The target is a cyclophilin-like domain-containing protein from Pseudomonadota, possibly one domain of a longer chain.

Target sequence: MLGKLLAMAQRISTHPFQRRALAGVALAFTLAAGVMPATTFAQQGPMEIHLHIDGAIATATLDNNAAARDFVAQLPLSLTLQNYAEIERIATLPRKLSVDGAPAGITPKTGDINYYAPWGNLAIFVGDDAYARGLVRLGRVDTGLPALQHQGPLKVRIERACD

The starting design is a 77-residue minibinder: MKKITETIKAYENKKGVRAVLISDEDDFEIRAMGANGSPEFYIKSPDEEALEKFEAFIEEHDAELVSEEEQEFEEDE

Folding the sequences together gives this model.
Amino acid sequence: MLGKLLAMAQRISTHPFQRRALAGVALAFTLAAGVMPATTFAQQGPMEIHLHIDGAIATATLDNNAAARDFVAQLPLSLTLQNYAEIERIATLPRKLSVDGAPAGITPKTGDINYYAPWGNLAIFVGDDAYARGLVRLGRVDTGLPALQHQGPLKVRIERACD
Amino acid sequence: MKKITETIKAYENKKGVRAVLISDEDDFEIRAMGANGSPEFYIKSPDEEALEKFEAFIEEHDAELVSEEEQEFEEDE
């Protein structure tokens, strides 16, 4: 019964809430002044990124949404992708992404680059899965997906293609 | 366009174990990951037994509630 399940869920939530002191890690994204000014507006269409995996390169195109823009603002990133559920390659992002305007969930497809909002992790799909709540699409792998299909952990450097 | 409000309860321990409970007014979803990044479970619309396993997992690993947030999402058009 839903009411009993709600009571069980509330029992879990009665643990004391502890706030971790997050030491502010300033990720300095330094852009040379005067190089490619106002490029954000000129590139508001699909933005290409590169993923370097051991010596292979995958390319991907990002969607134009709030989460994808927040993701790009954190680049470049060095991440270690872990396997999750065989078909996901996941890594926690340094900062959570905005989910403004995102649907409640999506049905992920092979090649999707997604964000799982509840854990704040990047999730690259190397297989299809059923509809998932909290999953937000960032974009898609265009080339080089086989490099991401290897069993993890995978060390990946992600950067904008125009860098 | 309709908005769906979800409550997200995230749990962690110092070893990197993670769990999350996502709820709205109608339903729940639970997910957990072990310290090495391996999936422990991912259950949509869990029954009582699954919620008890979630609670036992939290207790077994001394995972603590580290955030409780409300997020708004939009239904597809």

The site spans the target's N-terminal helical stretch and a neighbouring surface of strands and loops, which includes Y84, Y116, P118, W119 and R133. The binder meets it mostly with its strands and helix. All structures and binding effects here are a prediction model's guesses, presumably reasonable but never measured.

## Design 1: position 20

Per the model, swapping V to W at position 20 moves binding sharply downward from the starting design. The binder's V20, on strand 2, rests against target Y116, P118 and W119. With tryptophan, no reliable complex emerges, probably because the large ring has no room there.

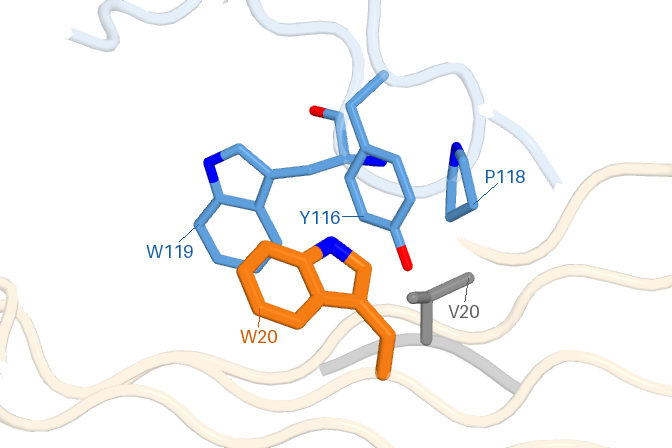
V to W at position 20 beside target Y116, P118 and W119, with the old side chain gray, the new orange and the target's residues blue. Only one of the repeated predictions is pictured each time, with dashes for its possible hydrogen bonds; the description keeps to bonds found in a majority of the models.

## Design 2: positions 28, 55 and 67

With F to M at position 28, E to L at 55 and S to A at 67, predicted binding weakens. Binder F28, on strand 3, lies against target L2, L5, L6 and A9. The binder's helical E55 touches target I12, and its S67 has no lasting partner. The variant's placement is uncertain; losing the ring against that greasy patch is one possible cause.

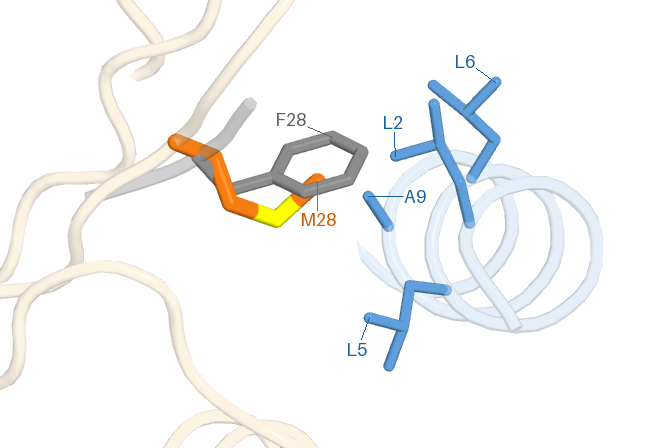
F to M at position 28, overlaid on the earlier pose, with target L2, L5, L6 and A9.

## Design 3: positions 28, 38 and 65

On this prediction, F to Y at position 28, S to G at 38 and L to E at 65 would make binding weaker. The binder's loop residue S38 has no regular partner, while its L65 grazes target S13 and H15 to F17. Docking is again uncertain. A hydroxyl may suit the target's leucines poorly, though the swaps cannot be separated.

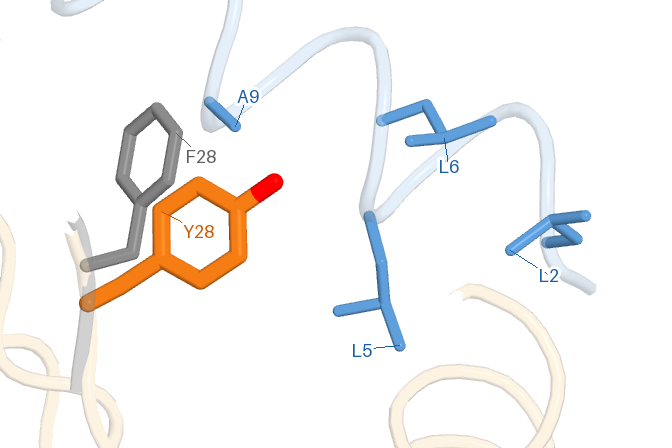
F to Y at position 28 with target L2, L5, L6 and A9.

## Design 4: positions 19, 33 and 66

Modelled binding moves far downward after A to W at position 19, M to Y at 33 and V to M at 66. Binder A19 skims target W119, binder M33 meets target Y84 and W119, and binder V66 brushes target F17. All these strand residues grow, so crowding may explain why no convincing complex forms.

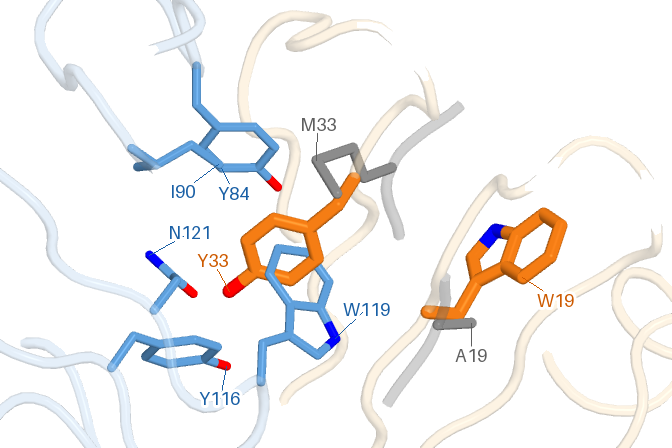
M to Y at position 33 and A to W at 19, overlaid on the earlier pose, near target Y84, I90 and W119.

## Design 5: position 20

With V to A at position 20, predicted binding improves. Binder A20 keeps only target W119, giving up Y116 and P118. However, the binder's A19 backbone now hydrogen-bonds to target W119, its D27 forms a salt bridge with target R133, and its Q71 reaches target V99. The smaller side chain plausibly lets the strand settle closer. This becomes the best design so far.

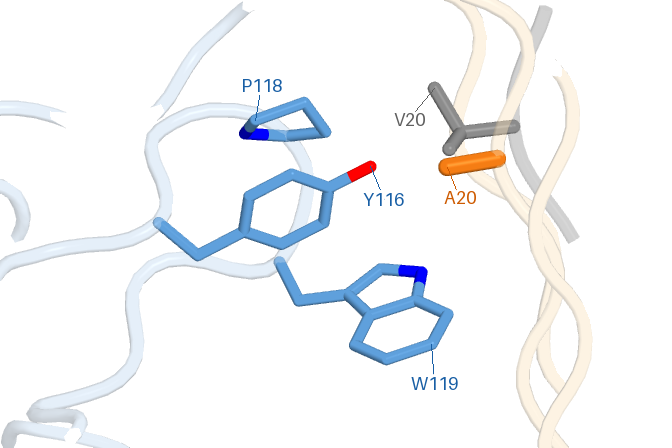
V to A at position 20 with target Y116, P118 and W119.

## Design 6: position 59

Swapping E to W at position 59 would make binding weaker, on this prediction. The binder's helical E59 has no consistent partner, whereas tryptophan reaches target H15 and F17. The added contact does not explain the decline.

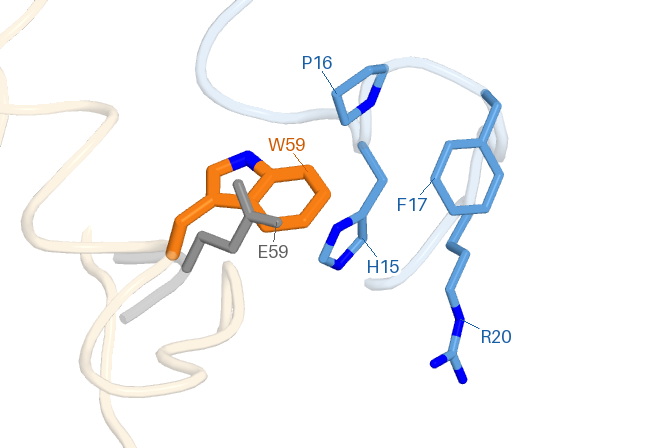
E to W at position 59 near target H15 and F17.

## Design 7: position 6

Per the model, E to W at position 6 moves binding downward. On binder strand 1, a salt bridge to target R133 gives way to ring contact with target A104 and R133. Binder E29 and A32 lose hydrogen bonds to target R133 and Y84, respectively, and binder L65 leaves target S13. Tryptophan's bulk may unsettle the surrounding fit.

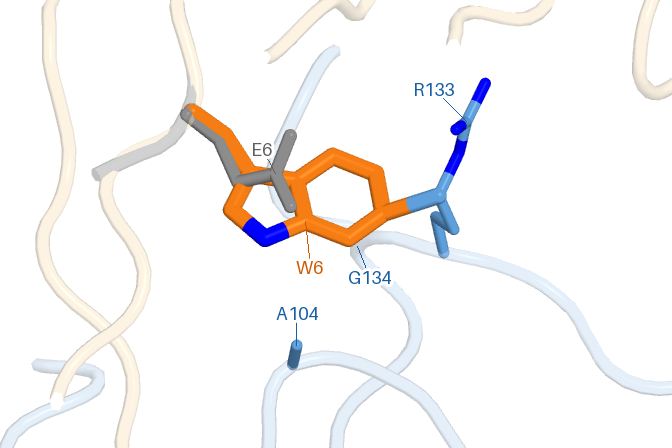
E to W at position 6 with target A104, R133 and G134.

## Design 8: positions 18 and 44

With R to M at position 18 and K to R at 44, predicted binding improves greatly. On binder strand 2, M18 stays against target W119 but drops arginine's hydrogen bonds to T92 and the W119 backbone. In a binder loop, R44 keeps lysine's bond to the target Y131 backbone, adds one to the A130 backbone and forms a salt bridge with target D129. Arginine's broad, charged tip can serve several acceptors at once.

Binder M33 also gains target I90, and binder E40 engages target Y84 and A85 as binder P39 leaves Y84. Neither swap is tested alone; both join A20 in the best design so far.

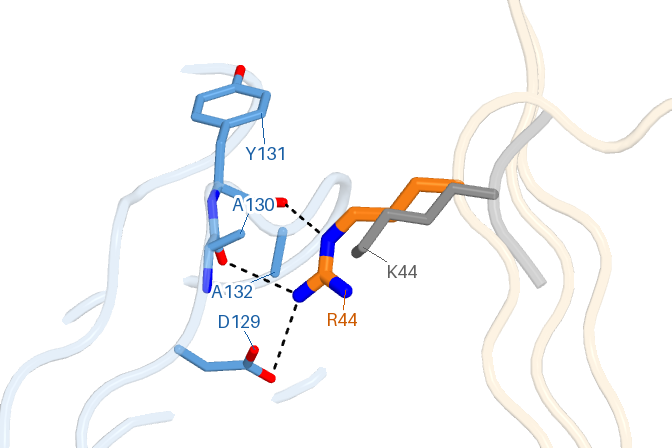
K to R at position 44 with target D129, A130 and Y131.

## Design 9: positions 6 and 69

On this prediction, E to K at position 6 and E to H at 69 would make binding much weaker. Binder E6 pairs with target R133, and binder E69 with target K96. Removing both acids and putting lysine near arginine could explain the lack of a dependable pose.

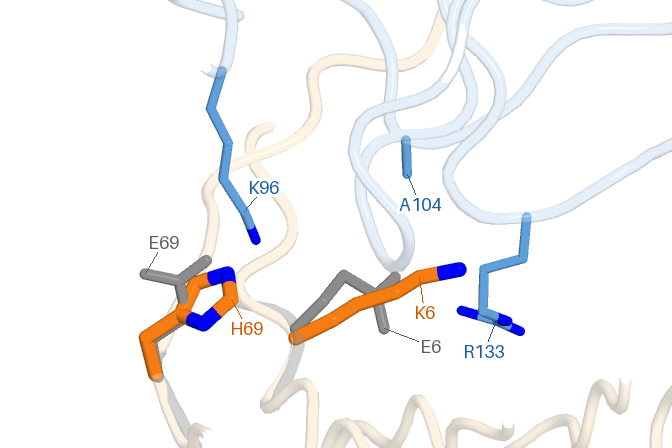
E to H at position 69 and E to K at 6, overlaid on the earlier pose, with target K96, A104 and R133.

## Design 10: positions 11, 64 and 74

Computed binding moves steeply downward after Y to K at position 11, E to V at 64 and E to I at 74. Binder Y11 grazes target I12 and S13, and binder E64 hydrogen-bonds to the target R20 backbone. Binder E74, on strand 5, pairs backbone to backbone with target A102 and A104. The model cannot place the variant reliably, and no single swap can be blamed.

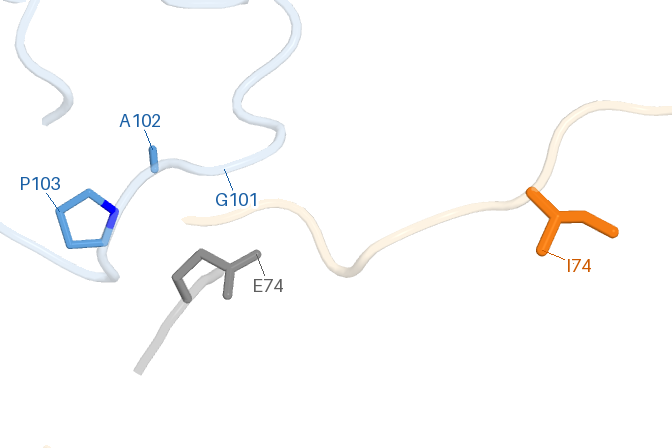
E to I at position 74, overlaid on the earlier pose, with target G101, A102 and P103.

## Design 11: positions 24, 40 and 42

With D to P at position 24, E to R at 40 and Y to F at 42, predicted binding weakens greatly. The binder's loop residue D24 pairs with target R133. On its strand 4, E40 hydrogen-bonds to the target A85 backbone, and Y42 brushes target Y84 and the loop around Y131. No clear pose survives, perhaps because the acids' polar contacts go.

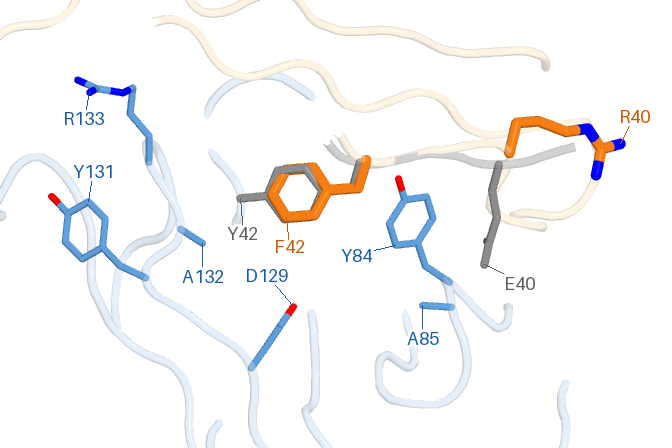
Y to F at position 42 and E to R at 40, overlaid on the earlier pose, near target Y84, A85 and Y131.

## Design 12: positions 20 and 40

A to L at position 20 and E to I at 40 would make binding far weaker, on this prediction. The complex becomes uncertain. Leucine restores bulk beside target W119, consistent with the apparent preference for a small residue, but isoleucine also cannot make binder E40's bond to target A85.

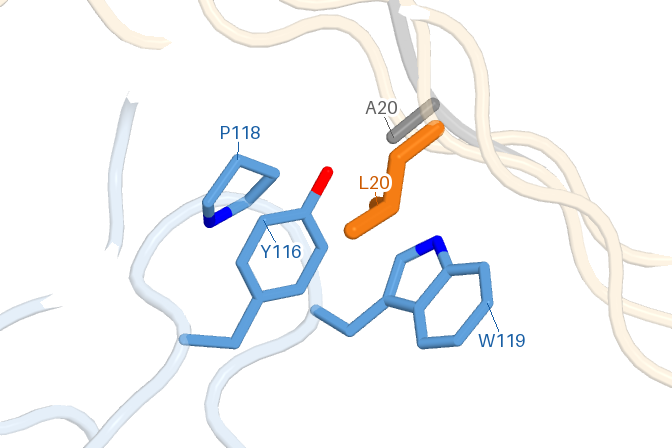
A to L at position 20, overlaid on the earlier pose, with target Y116, P118 and W119.

## Design 13: position 24

Per the model, D to G at position 24 moves binding downward. The binder's salt bridge to target R133 fades to a glancing contact, though binder K9 gains a hydrogen bond to the target A9 backbone. Less negative charge near R133, or a looser loop, may be responsible.

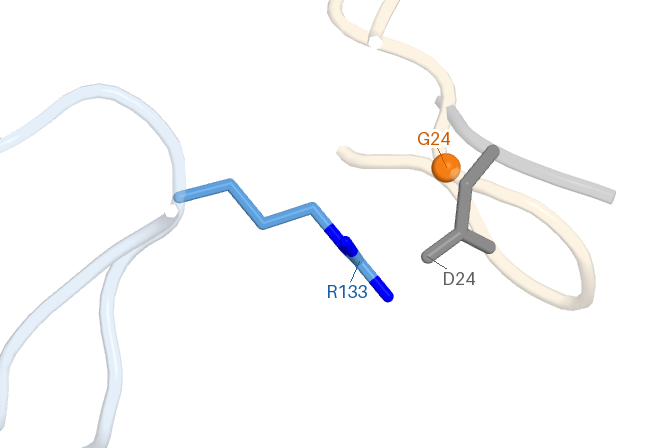
D to G at position 24 with target R133.

## Design 14: position 41

With F to A at position 41, predicted binding weakens. This strand 4 residue loses its backbone hydrogen bond to target Y84, and the binder shifts. Binder A20 and E29 gain target Y116 and A132, respectively, but binder L21, F28 and R44 lose contacts with target A9, L5 and A130. Alanine could make the same backbone bond, so the ring probably braces the binder's own structure.

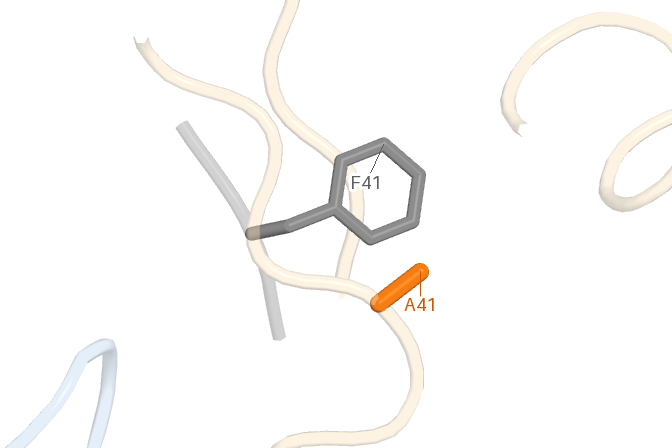
F to A at position 41, with the old binder laid onto the new pose and no target residue close enough to draw.

## Design 15: positions 6, 8 and 74

On this prediction, E to Y at position 6, I to M at 8 and E to L at 74 would make binding stronger. Binder Y6 trades its salt bridge for ring contact with target A104 and R133. Binder M8 reaches target A117 as well as P118, and binder L74 preserves the backbone pairing with target A102 and A104.

Binder D24 also loses its bridge to target R133, and binder A32 its bond to target Y84. However, binder E29 gains a bridge to R133 and binder D27 lies against it, which may compensate. The swaps share the credit and carry into the best design so far.

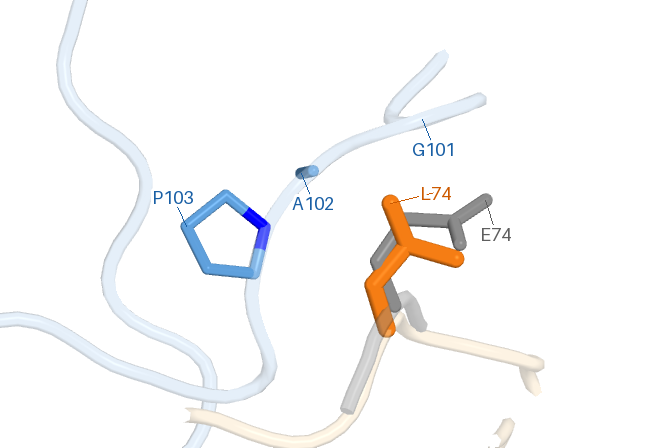
E to L at position 74 with target G101, A102 and P103.

## Design 16: positions 24, 31 and 48

Modelled binding moves sharply downward after D to N at position 24, R to Q at 31 and E to M at 48. Binder D24 now only grazes target L6, and the binder's helical E48 touches target L5 and M8. Binder R31, on strand 3, lies against target Y84, Y116 and W119 while pairing with E88. Shorter, neutral glutamine cannot form that salt bridge, a plausible but unisolated reason why no trustworthy pose appears.

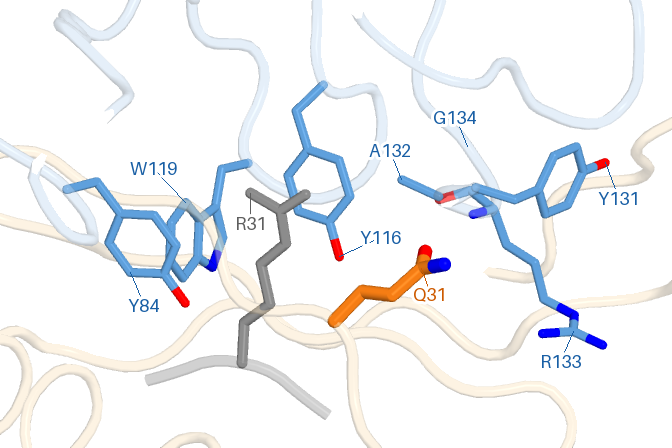
R to Q at position 31, overlaid on the earlier pose, near target Y84, Y116 and W119.

## What the predictions favor

The best overall is design 15: MKKITYTMKAYENKKGVMAALISDEDDFEIRAMGANGSPEFYIRSPDEEALEKFEAFIEEHDAELVSEEEQEFLEDE

It carries Y6, M8, M18, A20, R44 and L74, has a confidently modelled interface, and is predicted to bind far better than the start.

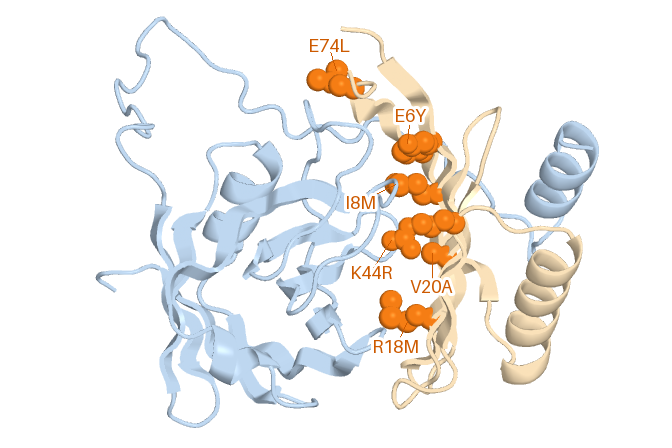
The final complex, with the target pale blue, the binder pale orange and side chains changed from the start as orange spheres.

The predictions favor a small residue at binder position 20, beside target W119, and retaining F41. They also support keeping acids near target R133, here binder D27 and E29.

On evidence from combined swaps, they favor binder R44 facing target D129, and R31 between the target's aromatic rings and E88. Binder F28 suits the target's leucine patch, while the methionines at binder 8, 18 and 33 offer flexible nonpolar contact to target P118, W119 and Y84, respectively. Binder E40 hydrogen-bonds to target A85, binder E69 pairs with target K96, and binder 74 supplies backbone pairing with target A102 and A104.

The predictions argue against bulk at binder position 20, tryptophan at 6 or 59, glycine at 24, and removing interface charges without a replacement.